Minibinder variants against a 2Fe-2S ferredoxin

This site on a 2Fe-2S ferredoxin from Gammaproteobacteria mixes aspartates and glutamates with tyrosines, mostly on helices and loops. The chemical problem is to cover a surface where charged groups, which are costly to take out of water, lie beside aromatic rings. All structures and binding effects described here are computed, not measured.

Target sequence: MSKIIFLPNKNLIPKKKSFIMTIGKTILDIALKNNIHMQHACEKSCACSTCHCIIRKGYDALSEITEKEDDVLDKAYGVEYYSRLACQAKIINLNTDIEVEIPDVK

Starting binder, a helical miniprotein of 69 residues: SEARRLIDELRRLAGPSYDWLIRRLIRLDDEGDRHHGVFAAFRIADIAANRGEARLARIARELIAVLRQ

The predicted pose of the binder on its target:
Amino acid sequence: MSKIIFLPNKNLIPKKKSFIMTIGKTILDIALKNNIHMQHACEKSCACSTCHCIIRKGYDALSEITEKEDDVLDKAYGVEYYSRLACQAKIINLNTDIEVEIPDVK
Amino acid sequence: SEARRLIDELRRLAGPSYDWLIRRLIRLDDEGDRHHGVFAAFRIADIAANRGEARLARIARELIAVLRQ
Repeated sequence: MSKIIFLPNKNLIPKKKSFIMTIGKTILDIALKNNIHMQHACEKSCACSTCHCIIRKGYDALSEITEKEDDVLDKAYGVEYYSRLACQAKIINLNTDIEVEIPDVK
Repeated sequence: SEARRLIDELRRLAGPSYDWLIRRLIRLDDEGDRHHGVFAAFRIADIAANRGEARLARIARELIAVLRQ
């Protein structure tokens, strides 16, 4: 069964954690449901980059990036090609595991 | 320029759902911002590949290569 995997982050996630994922849920939805602390200052409005994450595996299992999300990411620190806003990235299929890294800010 | 030729080809081939990315590519090319141009071209290549639009994806990958020179 495919899972979403939050990779270790010494400030937030000391050991990797994995959970069952549901089509239609965002990465942020799953993180908050499972007590993974992830910043979301604009409450999923796609107006800030505090929920910035990097998809290390399974990028194509997530909803397509929109112009609005890309505009916000363009101003984010540490953006990479597979960067997403966790509040906007919805799971669209269960064909692969998804590996999510929360970047260290600053 | 080679980059602008490829951007024009992308514009001619891409359907309207790519218009925002094409506009971004044109602006970034005008500004000489090759770094962010690669990001925009990567977006087109990835979206096109996921939609099975092989020719569009190939042209976008060629543009990435030109911008990284």

Each design changes the binder and is compared with the current lead, the best design so far, from which it is made.

1. After changing arginine 24 to valine and arginine 68 to lysine, the binder is predicted to hold the target far more loosely than the starting design does. Arg24, on helix 2, forms salt bridges with target Asp70 and Asp71, while Arg68, on helix 4, hydrogen-bonds to and rests against target Tyr81. The variant cannot be placed reliably on the target. Lost charge pairing is a plausible cause, but the two changes cannot be separated, and neither is kept.

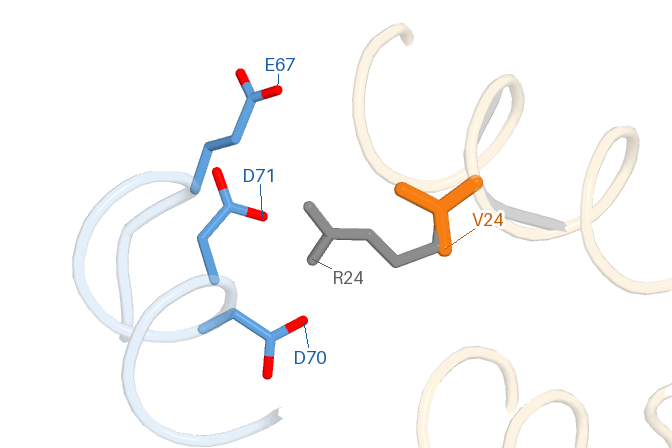
Arginine 24 to valine, overlaid on the earlier pose near target Glu67, Asp70 and Asp71, with the old side chain gray, the new one orange and target residues blue. In every panel, a dashed line is a polar contact in that particular model; the text goes by what most predictions agree on, which may be fewer bonds.

2. Changing asparagine 50 to glycine spares predicted affinity. Asn50, on helix 3, touches and hydrogen-bonds to target Asp60, whereas glycine makes no lasting contact. Elsewhere, binder Ile47 meets target Glu64, and binder Arg23 loses its salt bridge to target Glu67. The asparagine's contact seems either minor or offset. The current lead stays.

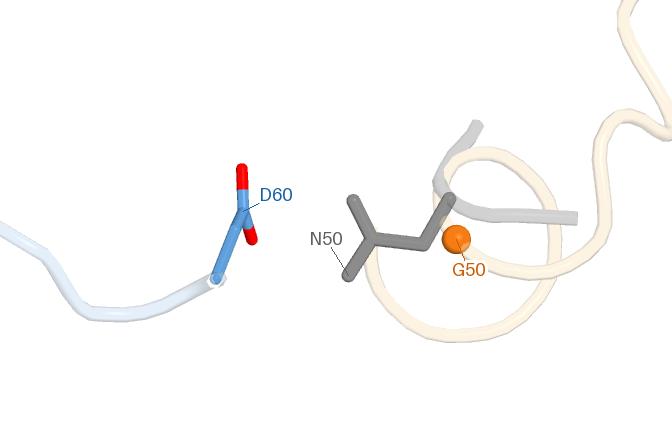
Asparagine 50 to glycine, beside target Asp60.

3. With phenylalanine 39 to isoleucine, predicted binding goes up. Both side chains sit on helix 3 against target Val79, Glu80 and Tyr81, so the differences lie elsewhere. Binder Arg27 gains a salt bridge to target Asp74, binder His35 a hydrogen bond to the backbone of target Val79, and binder Phe42 a contact with target Tyr59, although binder Arg68 stops leaning on Tyr81. The smaller, branched residue may let its neighbors settle closer. This design becomes the current lead.

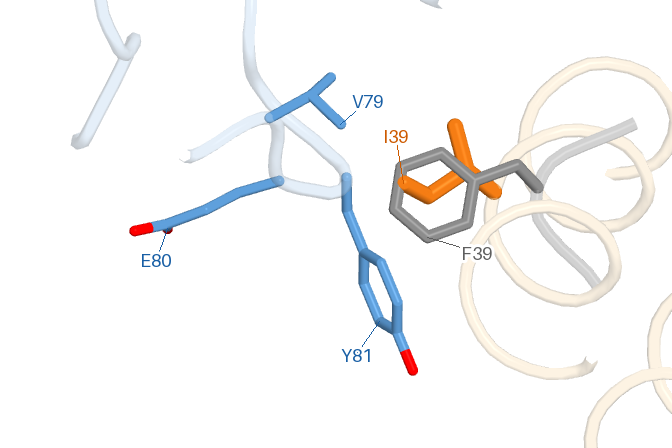
Phenylalanine 39 to isoleucine, with target Val79, Glu80 and Tyr81.

4. In silico, the affinity of the asparagine 50 to arginine variant improves over the current lead. The hydrogen bond to target Asp60 gives way to bonds with the backbone of target Tyr59 and Leu62, plus packing against target Glu64. Binder Arg43 also bonds to the backbone of target Ser83, while binder Arg23 loses its salt bridge. Arginine's reach and ability to donate to backbone carbonyls apparently outweigh the nearby positive charge of target Arg84. The change is kept.

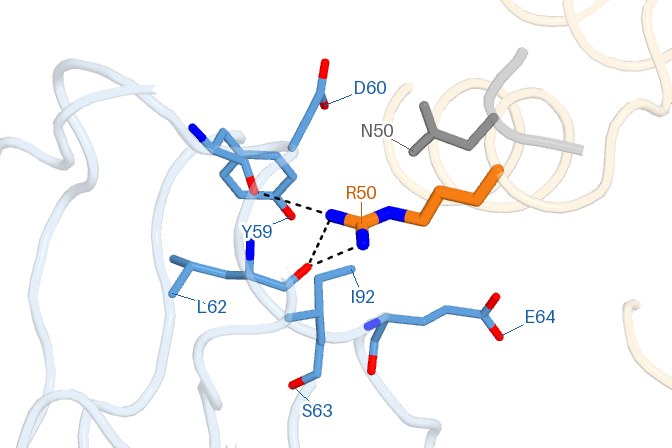
Asparagine 50 to arginine, among target Tyr59, Asp60, Leu62 and Glu64.

5. After changing phenylalanine 42 to tyrosine, the modelled binder grips more loosely than the current lead. Either ring, in the middle of helix 3, lies against target Tyr59, Tyr81 and Tyr82, so the contacts do not explain the drop. Phe42 stays.

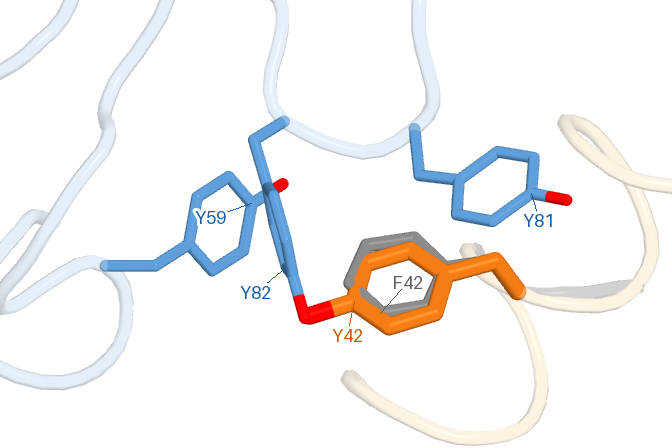
Phenylalanine 42 to tyrosine, with target Tyr59, Tyr81 and Tyr82.

6. Changing histidine 36 to glutamine compromises computed affinity. His36, on helix 3, only grazes target Asp74 and Val79, and glutamine brushes Asp74 alone. Binder Arg43 also loses its bond to the backbone of target Ser83, so the cost may be indirect. The change is dropped.

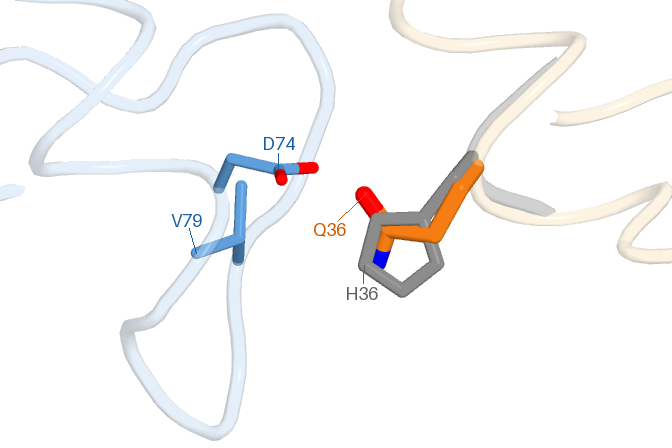
Histidine 36 to glutamine, near target Asp74 and Val79.

7. With phenylalanine 42 to alanine, predicted binding goes down. The ring spans target Tyr59, Tyr81 and Tyr82, but a methyl group reaches only Tyr81. Binder Ile64 picks up contact with that tyrosine as binder Ile39 loses it. Alanine probably leaves a gap among the aromatic rings, and the current lead stands.

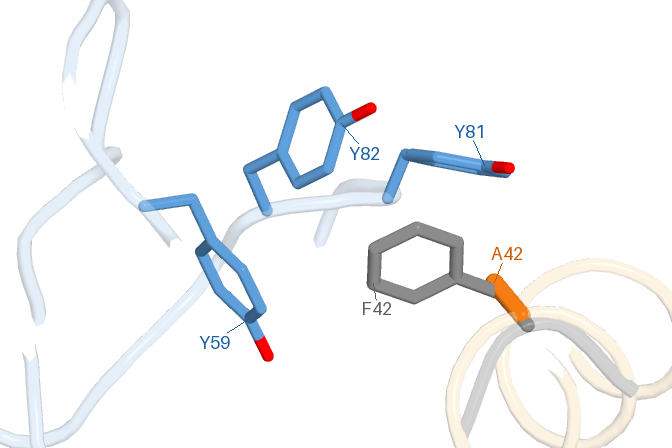
Phenylalanine 42 to alanine, with target Tyr59, Tyr81 and Tyr82.

8. The computed affinity of the arginine 24 to lysine variant improves over the current lead. The positive charge remains, but its salt bridges shift from target Asp70 and Asp71 to Asp70 and Asp74. Binder Arg43 gives up its packing against Asp70 and its bond to target Ser83. Lysine's compact charged tip may fit better among these aspartates, though the contacts do not establish why. Lys24 is carried forward.

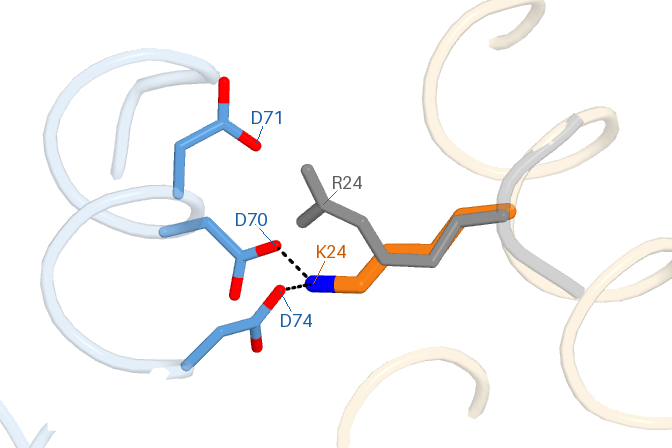
Arginine 24 to lysine, facing target Asp70, Asp71 and Asp74.

9. After changing phenylalanine 42 to alanine, now alongside Lys24, the binder is expected to hold on more loosely than the current lead. Contact with target Tyr59 and Tyr82 again disappears, leaving only Tyr81. The same result in both backgrounds suggests that the ring itself matters. Phe42 is retained.

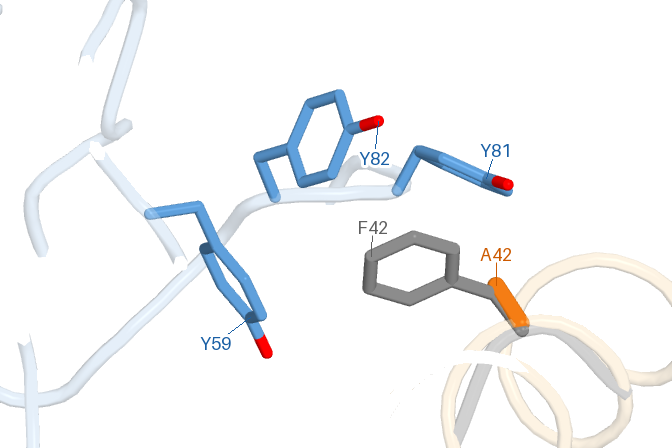
Phenylalanine 42 to alanine, beside target Tyr59, Tyr81 and Tyr82.

10. Changing arginine 50 to tryptophan severely compromises predicted affinity. Tryptophan rests against target Asp60, abandoning the backbone bonds to target Tyr59 and Leu62 and the contact with target Glu64. Binder Arg68 gains a hydrogen bond to target Tyr81. A rigid, neutral indole probably cannot reproduce arginine's hydrogen bonding on this acidic stretch. Arg50 stays.

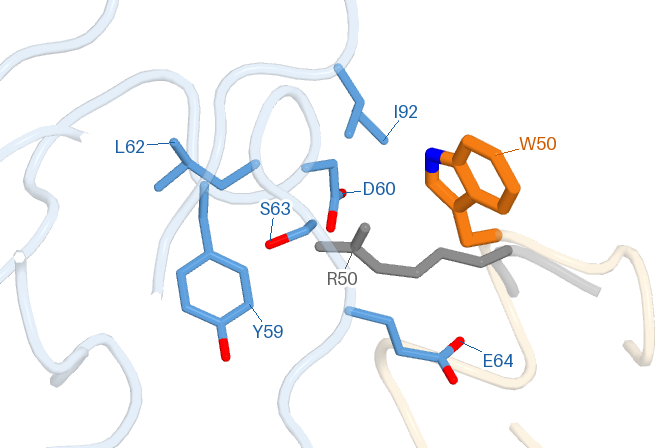
Arginine 50 to tryptophan, among target Tyr59, Asp60, Leu62 and Glu64.

11. With isoleucine 39 to valine and arginine 51 to methionine, modelled binding goes down. Valine keeps target Tyr81 but no longer reaches target Val79 or Glu80. Methionine, further along helix 3, loses the salt bridge to target Glu64 and finds no stable partner. Binder Arg50 also loses its bond to the backbone of target Tyr59. This design alone cannot apportion the loss, and both changes are dropped.

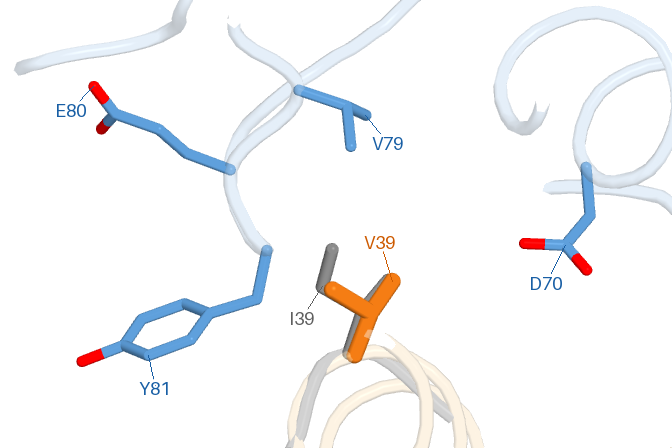
Isoleucine 39 to valine, with target Asp70, Val79, Glu80 and Tyr81.

12. In silico, the affinity of the tryptophan 20 to threonine variant declines relative to the current lead. Trp20, on helix 2, covers target Thr66, Glu67 and Asp70, while threonine meets only Glu67. Binder Arg43 loses its hydrogen bond to target Tyr59 but packs against Asp70, and binder Arg68 bonds to target Tyr81. These gains apparently cannot replace the broad indole face. Trp20 stays.

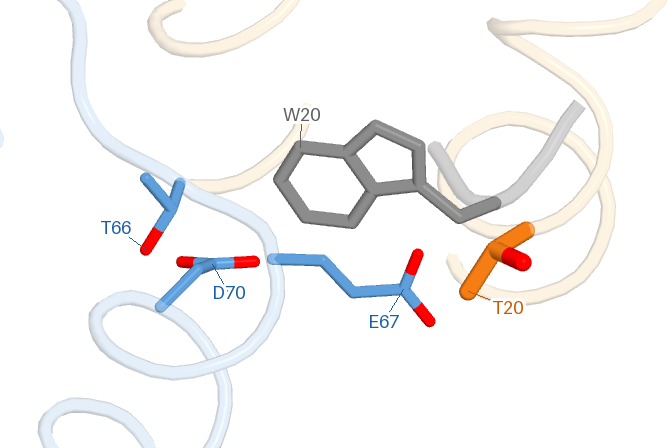
Tryptophan 20 to threonine, near target Thr66, Glu67 and Asp70.

13. After changing arginine 43 to phenylalanine, the binder is predicted to hold on far more loosely than the current lead. From helix 3, Arg43 ties together several parts of the target: it pairs with Asp70, touches Ile65, and hydrogen-bonds to Tyr59 and the Tyr81 backbone. Phenylalanine lies against Ile65 and Asp70 but makes none of the polar links, probably leaving a carboxylate covered without this partner. Arg43 is retained.

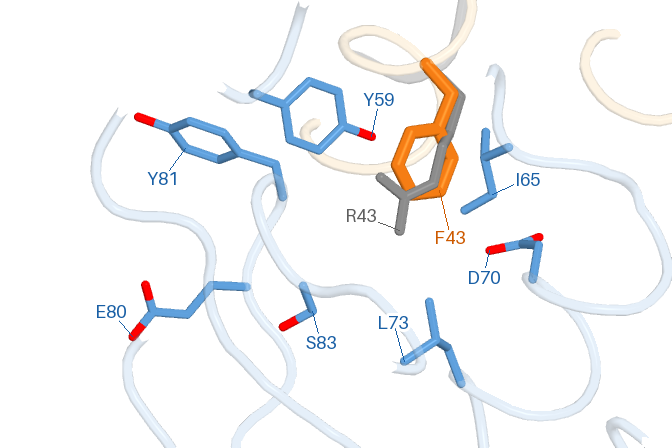
Arginine 43 to phenylalanine, among target Tyr59, Ile65, Asp70 and Tyr81.

14. Changing isoleucine 39 to valine on its own compromises predicted affinity. One carbon shorter, the side chain again loses target Val79 and Glu80 and keeps only Tyr81. This change is therefore enough to cause a drop without the methionine of design 11, probably through reduced coverage of the loop. Ile39 stays.

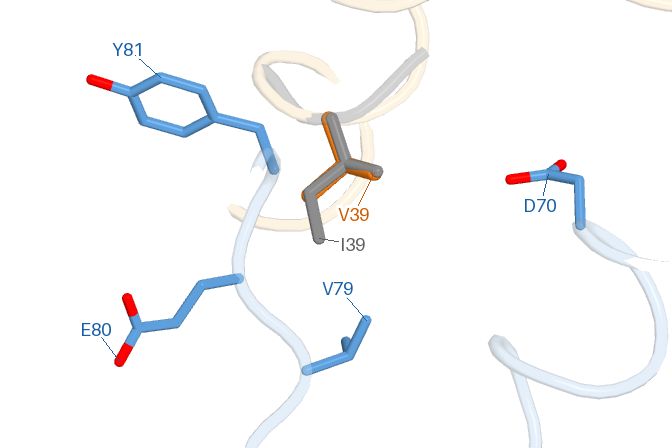
Isoleucine 39 to valine, beside target Asp70, Val79, Glu80 and Tyr81.

15. With arginine 51 to glycine, predicted binding stays put. The salt bridge to target Glu64 disappears, and binder Arg68 gains a hydrogen bond to target Tyr81. Either that bridge contributes little or the new bond offsets it. The current lead keeps Arg51.

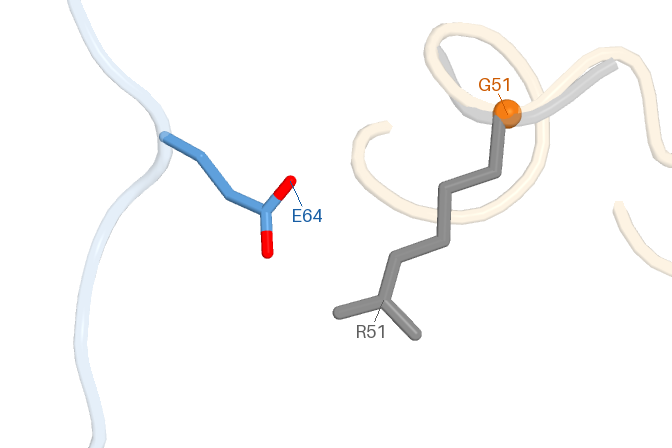
Arginine 51 to glycine, near target Glu64.

16. With leucine 28 to phenylalanine and valine 38 to glutamine, computed affinity improves over the current lead. On helix 2, Leu28 has no lasting contact and Phe28 only skims target Asp74. On helix 3, Gln38 keeps valine's packing against target Tyr81 and adds a hydrogen bond to it. Binder Lys24 gains a salt bridge to target Asp71, and binder His36 now rests on Asp74 and bonds to its backbone. An amide plausibly suits the partly polar tyrosine, but neither change can be credited alone. Both are kept.

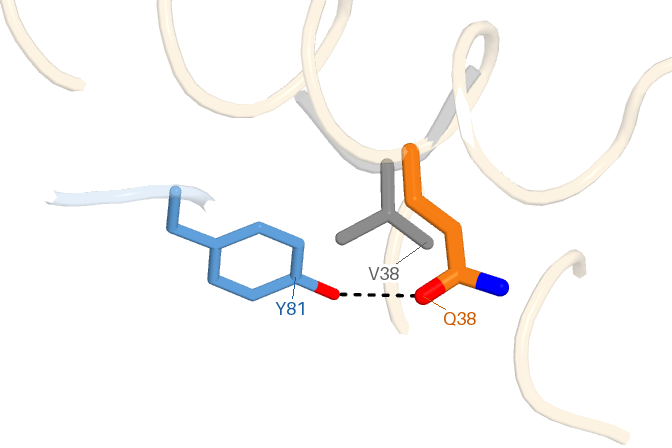
Valine 38 to glutamine, beside target Tyr81.

17. After changing lysine 24 to tyrosine, the modelled binder holds on far more loosely than the current lead. Salt bridges to target Asp70, Asp71 and Asp74 give way to a hydrogen bond with Asp71. A neutral hydroxyl is probably a poor substitute for a cation facing clustered carboxylates. Lys24 stays.

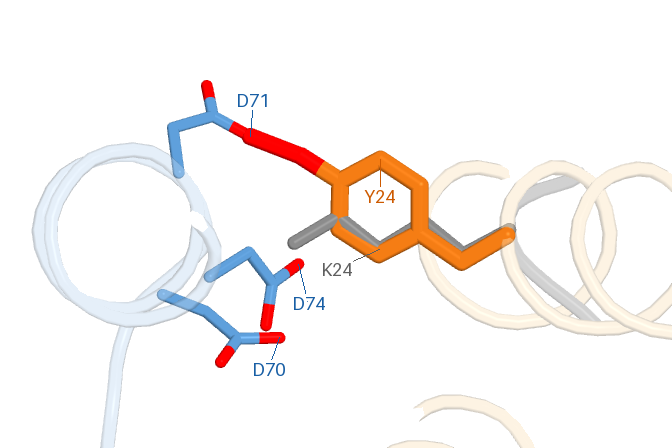
Lysine 24 to tyrosine, facing target Asp70, Asp71 and Asp74.

Design 16 is the best overall and is predicted to bind far better than the start. It differs from the start by Lys24, Phe28, Gln38, Ile39 and Arg50.

Final sequence: SEARRLIDELRRLAGPSYDWLIRKLIRFDDEGDRHHGQIAAFRIADIAARRGEARLARIARELIAVLRQ

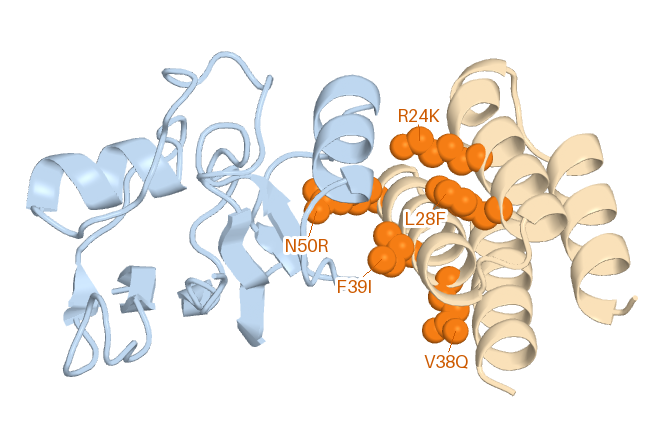
The final complex, with the target pale blue, the binder pale orange and side chains that differ from the start as orange spheres.

The predictions favor positive charge at particular binder positions: lysine at 24 facing the target's aspartate cluster, arginine at 43 linking target Asp70, Tyr59 and Tyr81, and arginine at 50 reaching the target backbone. The salt bridge from position 51 appears dispensable.

They also favor closely sized packing groups on the binder: tryptophan at 20, isoleucine at 39 against the target loop from Val79 to Tyr81, and phenylalanine at 42 among the target's tyrosines. Histidine is preferred to glutamine at 36, and Gln38 and Phe28 are supported as a pair. The choices to avoid, by these predictions, are neutral aromatics at 24, 43 or 50, small residues at 20 or 42, an added hydroxyl at 42, and valine or phenylalanine in place of Ile39.